The target is the membrane-bound lysozyme inhibitor of c-type lysozyme from Enterobacterales.

Target sequence: MQYLKGCLLLALLYNANSFAETVNVLLRCENGVHAMMKDHKLSVEGMFNLPFEHVESNTSEQTTLVFADAHVEAKILLRHADTKFFLQDSDGRWIHCKANRITP

Starting minibinder: MSEEEREKARIKLYLSSIKKRGGESEEVYREGQERLARILIKFESRRLPPGASEEERRRMEEEVRRRVERVASLPFEEFSKLSSEELLRLLFEA

Structure prediction before any mutation:
């Protein structure tokens, strides 16, 4: 039983990273920010290209992904029930982003 | 929404990142400020008229760097006390 619990935790962490790895979307956010999440990176239009850093939270309702380099951090929230994407704005608020999927 | 408004939203997002990361060290803070200058130069380059000379381009870059200095001259402690909106206003005031 202990090995199954440990494997489940690793699978959850691995699946969250695989989710960020396999989700390719163009995001047009309500605050005017346009971004692309592709190939383990978040590219914010005309500014920065941030590698995936870690999953900040992963619940049955939502997953929060952190993309960052030494100077910049951006967070994307995925709400599972309706597959909606949100970008955290400069005040810490979650701004809805229209998403268009990109096939690999 | 205008292209100018979209640029400002992106700059505000970047300014908030400098506030979060610039406390790690003076080097990180200063590199963040230099990157801000390069981002603004990139945005302003799109506004140059077709056929702008190298000298016109250099004058634009110097003007952008003078504008950024209003923010970059702040020590991190002072920078971090200002909101991203207040910092944006400093960048774009005459």
């Amino acid at each position: 039983m202990q090995y199954l619990k440990g494997c489940l935790l690793l699978a959850l962490l691995y699946n969250a990273n695989s989710f960020a790895e396999t989700v390719n979307v163009l995001l047009r956010c309500e605050n005017g920010v346009h971004a692309m999440m592709k190939d383990h990176k978040l590219s914010v239009e005309g500014m920065f290209n941030l590698p995936f850093e870690h999953v900040e939270s992963n619940t049955s309702e939502q997953t929060t992904l952190v993309f960052a380099d030494a100077h910049v951090e951006a967070k994307i929230l995925l709400r599972h029930a309706d597959t909606k994407f949100f970008l955290q704005d400069s005040d810490g608020r979650w701004i809805h982003c229209k998403a268009n999927r990109i096939t690999p | 929404m205008s292209e100018e408004e979209r640029e400002k939203a992106r700059i505000k997002l970047y300014l908030s990142s400098i506030k979060k990361r610039g406390g790690e060290s003076e080097e990180v803070y200063r590199e963040g400020q230099e990157r801000l200058a390069r981002i603004l130069i990139k945005f302003e380059s799109r506004r140059l008229p077709p056929g702008a000379s190298e000298e016109e381009r250099r004058r634009m870059e110097e003007e952008v760097r003078r504008r950024v200095e209003r923010v970059a001259s702040l020590p991190f402690e002072e920078f971090s006390k200002l909101s991203s909106e207040e910092l944006l206003r400093l960048l774009f005031e005459a």

All structures and binding effects here are computed estimates that only experiments could confirm.

The first round mutates the binder from I to M at position 18, in helix 1. The variant's predicted affinity for the target is higher than that of the starting design. The isoleucine only grazes target H71, while the longer, unbranched methionine brushes both H71 and V72. Elsewhere, binder L13 settles against target V33 and M47, though binder K20 loses its salt bridge to target E73. The benefit may come from how the whole helix sits, since the new side chain touches so little. M18 becomes part of the baseline.

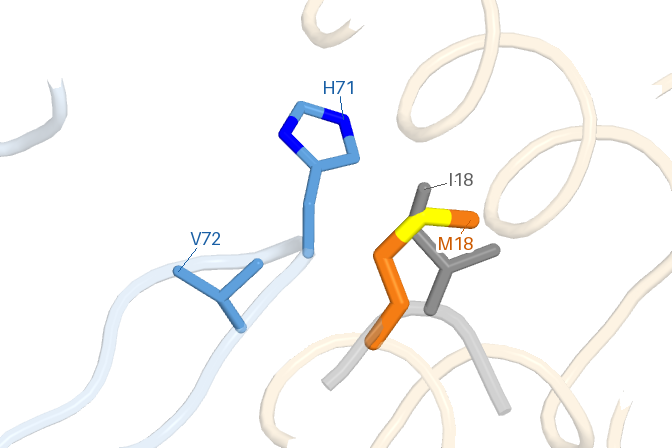
I to M at position 18, with the old side chain in gray, the new one in orange, and target residues H71 and V72 in blue. Only one of the repeated predictions is pictured each time, with dashes for its possible hydrogen bonds; some don't hold up in repeat predictions, and the text doesn't count them.

Next comes A to K at position 9, also in helix 1, and predicted binding suffers badly. Both side chains make only glancing contact with target N31 and V33. Binder R10 gains a salt bridge to target E45, but binder L13 slips off target V33 and binder R35 loses its hydrogen bond to target H71. A long, charged side chain probably fits poorly beside a greasy valine, where it finds no acidic partner. The baseline keeps its alanine.

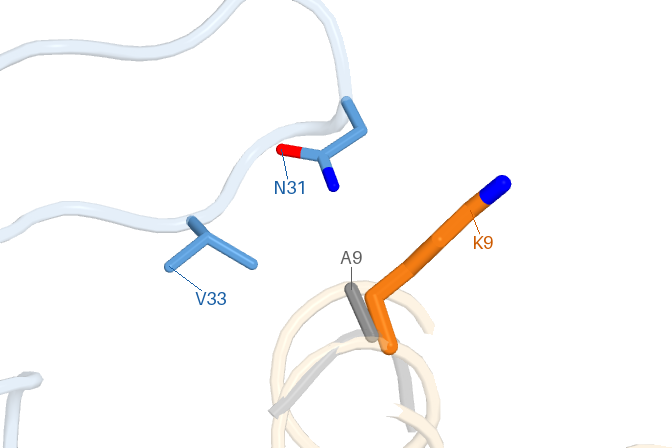
A to K at position 9, beside target N31 and V33.

Round three tries R to N at position 21, toward the end of helix 1, and the prediction is unfavorable. The arginine forms salt bridges with target E53 and E73 and lies along H71, V72 and E73. Asparagine replaces all of this with a hydrogen bond to the backbone of H71. Short and neutral, it seems to lack both the reach and the charge for this acidic patch, and it is dropped.

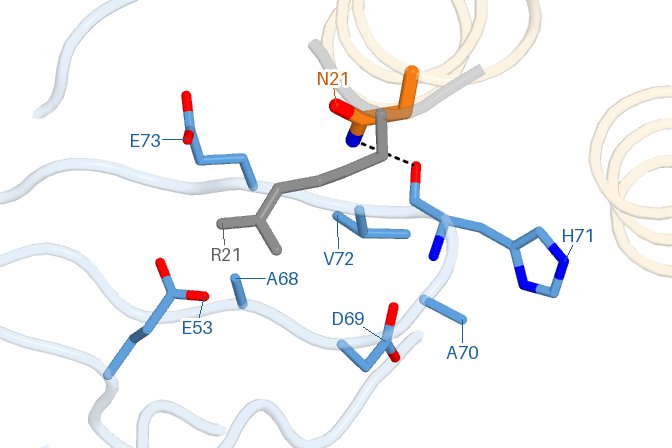
R to N at position 21, with target E53 and the stretch from A68 to E73.

Given I to R at position 39, in helix 2, the model expects greatly diminished binding. The isoleucine rests against target M47. Arginine keeps that contact and adds a hydrogen bond to the backbone of target G46, but binder L13 loses its packing against target V33 and M47. A plausible reading is that a bulky, charged group disturbs the hydrophobic cluster around M47, costing more than a hydrogen bond can repay. I39 stays.

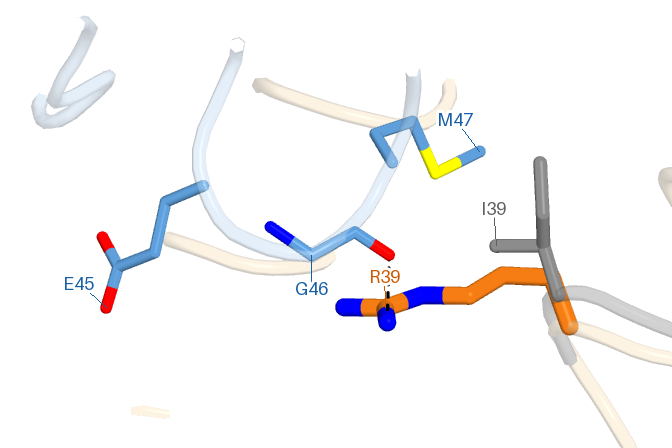
I to R at position 39, near target E45, G46 and M47.

Changing K to M at position 42, further along helix 2, is predicted to leave binding about as it is. The lysine skims target G46, and methionine sits more closely against it, while binder R35 loses its hydrogen bond to target H71. Glycine has no side chain to bury, so closer contact there may simply be worth little. The mutation is not carried forward.

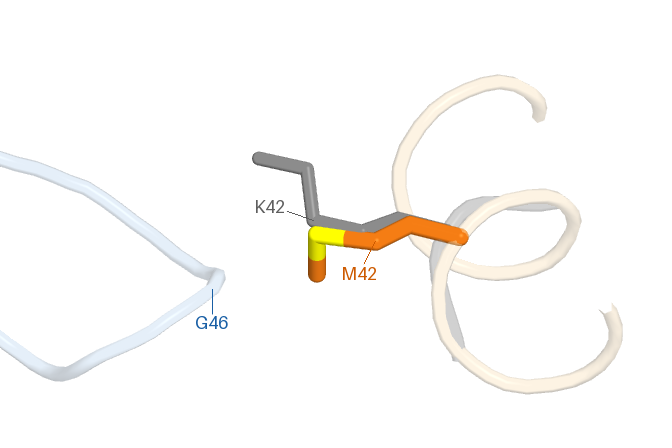
K to M at position 42, next to target G46.

With L to A at position 13, in the middle of helix 1, the modelled grip on the target loosens sharply. The leucine nestles among target V33, M47 and F48, which form a hydrophobic patch. The alanine variant cannot be placed reliably on the target, so there are no new contacts to compare. Most likely a lone methyl group is too small to cover the surface that leucine buries. The baseline retains L13.

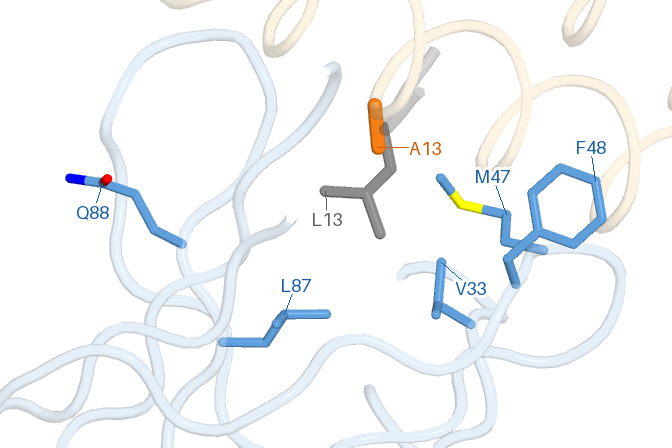
L to A at position 13, with target V33, M47, F48, L87 and Q88.

Round seven is R to E at position 35, in helix 2. Predicted affinity is far lower than the baseline's. The arginine makes a salt bridge with target D69 and a hydrogen bond with target H71. Glutamate makes neither and only brushes target M47. Reversing the charge removes an attraction and probably adds repulsion from D69. Binder L13 also comes away from target V33 and M47, suggesting that the disturbance reaches helix 1. R35 is kept.

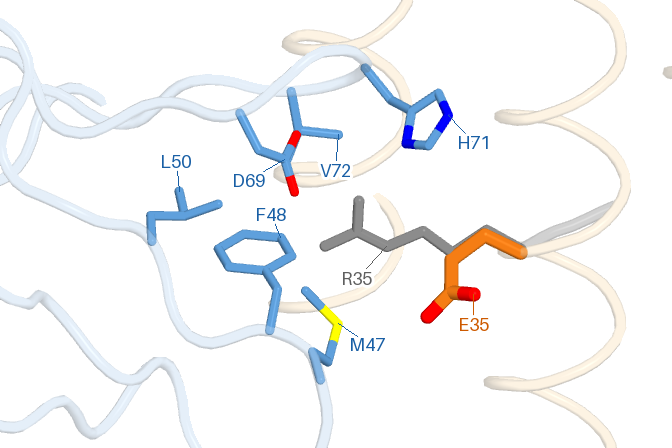
R to E at position 35, with target M47, F48, L50, D69, H71 and V72.

As for R to W at position 6, near the start of helix 1, computed binding suffers heavily. The arginine hardly reaches target G32, whereas tryptophan lies against it and hydrogen bonds to its backbone. Binder R35 loses its hydrogen bond to target H71, but that also happens in round five with little effect. The contacts do not explain a drop this large, and the tryptophan is discarded.

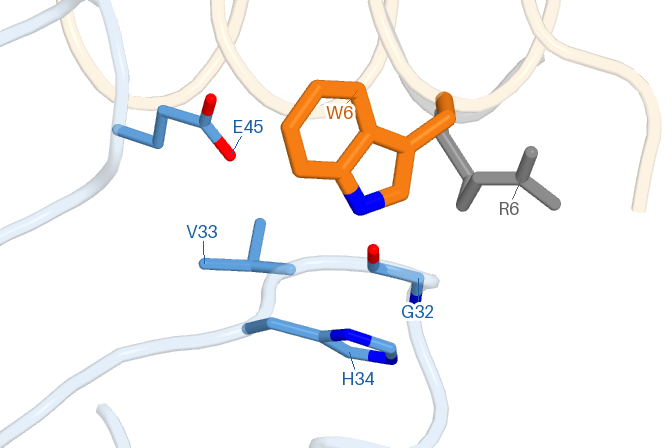
R to W at position 6, beside target G32, V33, H34 and E45.

Round nine makes the mutation A to V at position 9, and the predicted effect is favorable. Where alanine only skims target N31 and V33, valine packs against N31. Binder R10 gains a salt bridge to target E45 and binder Y14 meets target F48, although binder S17 loses its hydrogen bond to the backbone of target E73. Set beside the lysine result, this suggests a site with room for a little more bulk, provided it is compact and uncharged. V9 joins M18 in the baseline.

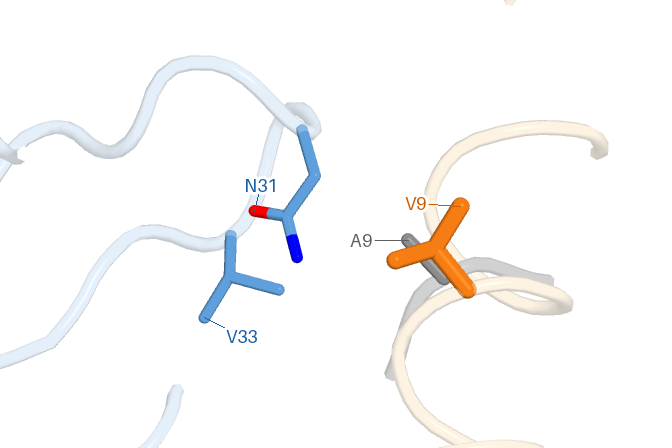
A to V at position 9, beside target N31 and V33.

Given I to V at position 39, the model expects essentially unaltered binding. Valine is one carbon smaller than isoleucine, yet it still leans on target M47. Since arginine fares so poorly here, staying compact and hydrophobic appears to matter more than the exact side chain. The baseline continues with isoleucine.

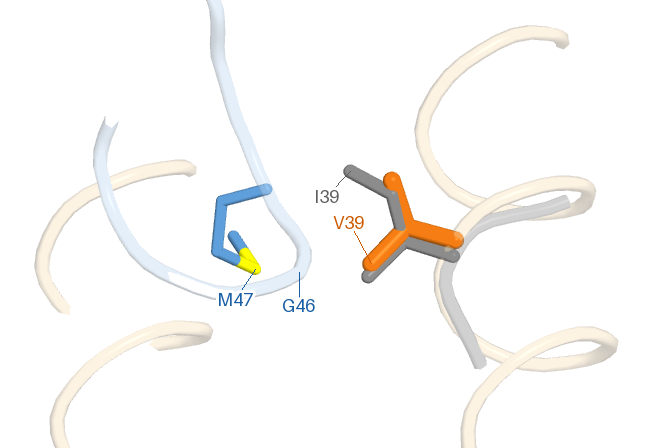
I to V at position 39, near target G46 and M47.

Swapping Y to E at position 14, in helix 1, is predicted to weaken binding severely. The tyrosine lies against target M47, F48 and V72, all nonpolar. With glutamate, the model finds no trustworthy arrangement of the complex, so the reason has to be inferred. Losing a broad aromatic ring would leave that surface poorly covered, and burying a negative charge in its place would be costly. Y14 remains.

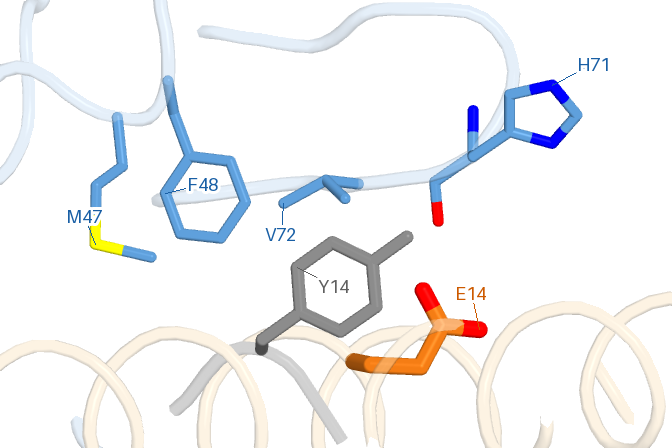
Y to E at position 14, with target M47, F48, H71 and V72.

With R to K at position 21, the predicted grip on the target tightens. Lysine keeps the arginine's packing along target H71, V72 and E73, but trades the salt bridges to E53 and E73 for a hydrogen bond to the backbone of target D69. Binder Y14 also picks up contact with target H71. Unlike asparagine, lysine preserves both length and positive charge, and its smaller tip may fit this target loop more comfortably than arginine's. K21 enters the baseline.

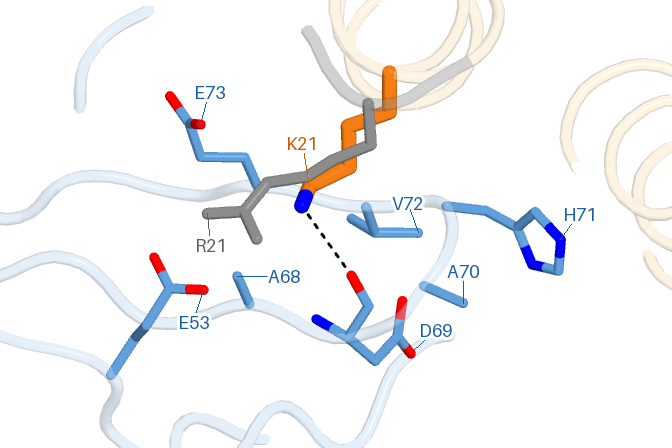
R to K at position 21, with target E53 and the stretch from A68 to E73.

Round thirteen combines three mutations: E to F at position 7 in helix 1, V to N at position 28 in helix 2, and L to K at position 82 in a loop. Predicted affinity is higher than the baseline's. The glutamate at position 7 has no lasting contact with the target, whereas phenylalanine packs against target M47, as binder I11 now does too. Position 28 grazes target A70 and H71 both before and after, and position 82 makes no steady contact in either form. Extra hydrophobic cover for M47 is a tempting explanation, but the mutations arrive together and none can take the credit alone. All three are carried forward.

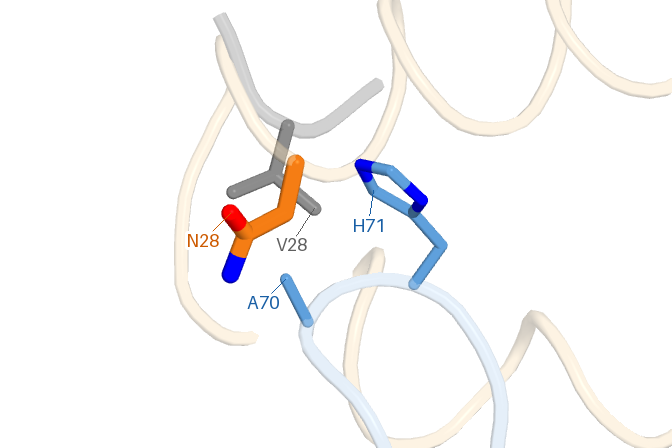
V to N at position 28, near target A70 and H71.

When it comes to S to Q at position 84, in helix 5, predicted binding is more or less unaffected. Serine and glutamine both make only faint contact with target S90. Exchanging one neutral polar side chain for another at the rim of the interface probably changes little, and the serine stays.

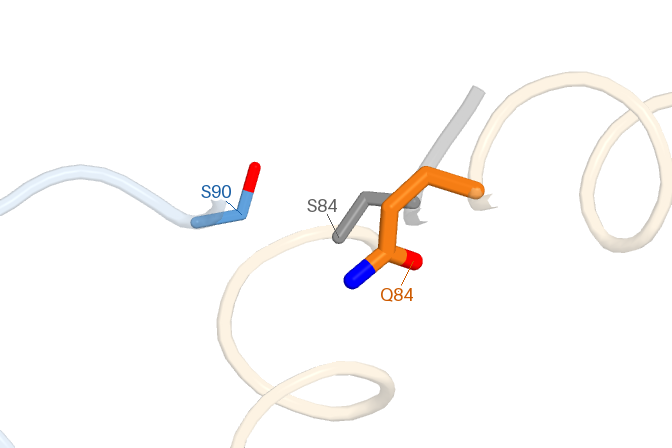
S to Q at position 84, next to target S90.

Round fifteen brings together F to I at position 7, K to R at position 21 and R to E at position 35. The prediction is strongly unfavorable. Isoleucine loses the phenylalanine's contact with target M47. At position 21, the baseline's lysine by now forms a salt bridge with target E53, and arginine bridges to both E53 and E73. Glutamate at position 35 gives up the salt bridge to target D69 and the hydrogen bonds to target H71 and the M47 backbone. That charge reversal is the leading suspect, given round seven, but round twelve also favors lysine over arginine, and this combination cannot apportion the loss. None of the three is adopted.

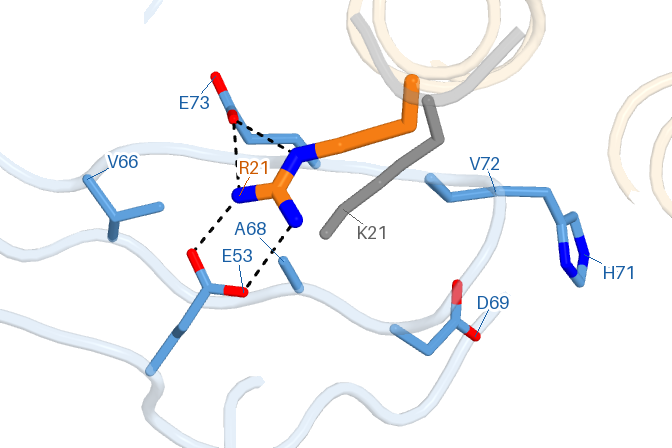
K to R at position 21, with target residues including E53, D69, H71, V72 and E73.

Given R to N at position 35, the model expects much diminished binding. Asparagine rests against target H71 but reproduces neither the arginine's salt bridge to D69 nor its hydrogen bonds. Binder L13 also loses its packing against target V33 and F48. Because asparagine is neutral, repulsion cannot be the whole story at this position: the site appears to need the reach and positive charge that arginine supplies. R35 stays in place.

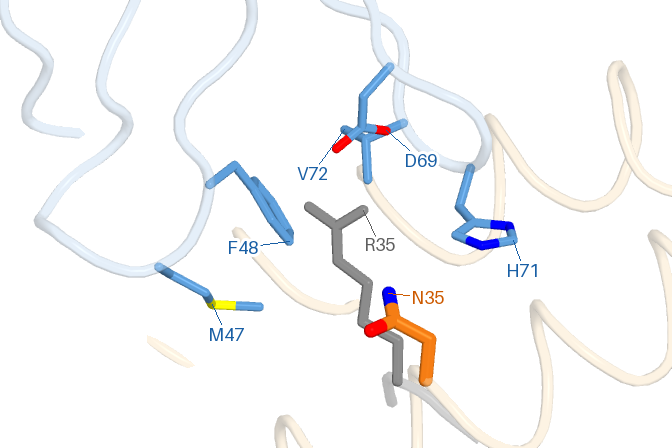
R to N at position 35, with target M47, F48, D69, H71 and V72.

The best design overall is the one from round thirteen, which is predicted to bind far better than the start and has a confidently modelled interface. It differs from the starting binder in carrying F7, V9, M18, K21, N28 and K82.

Final sequence: MSEEERFKVRIKLYLSSMKKKGGESEENYREGQERLARILIKFESRRLPPGASEEERRRMEEEVRRRVERVASLPFEEFSKKSSEELLRLLFEA

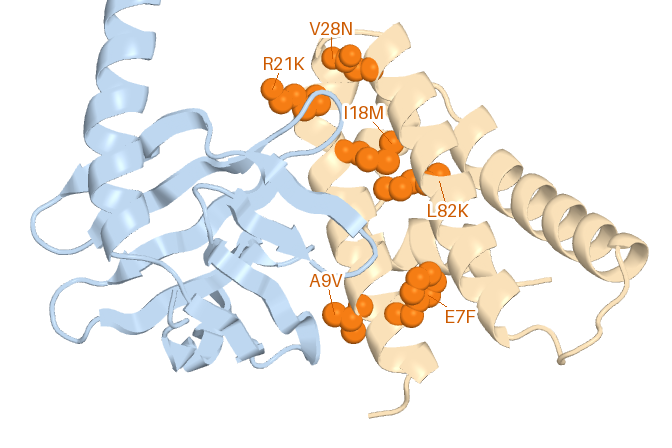
The final complex, with the target in pale blue, the binder in pale orange, and the side chains that differ from the start as orange spheres.

Against this target, the predictions favor a binder that covers the hydrophobic surface formed by target V33, M47, F48 and V72. On the binder, that means a sizeable nonpolar side chain such as leucine at position 13, an aromatic such as tyrosine at 14, and isoleucine or valine at 39. A compact valine is favored at position 9 and methionine at 18. Phenylalanine at 7 extends the cover over target M47, though it is never tested alone.

Beside that surface, the predictions favor long, positively charged side chains facing the target's acids: arginine at binder position 35 for target D69 and neighboring H71, and lysine ahead of arginine at 21, near target E53 and E73. They argue against shortening either to asparagine, reversing the charge at 35, shrinking 13, placing tryptophan at 6, or putting charged side chains at 9, 14 or 39. The swaps tried at rim positions 42 and 84 make little predicted difference.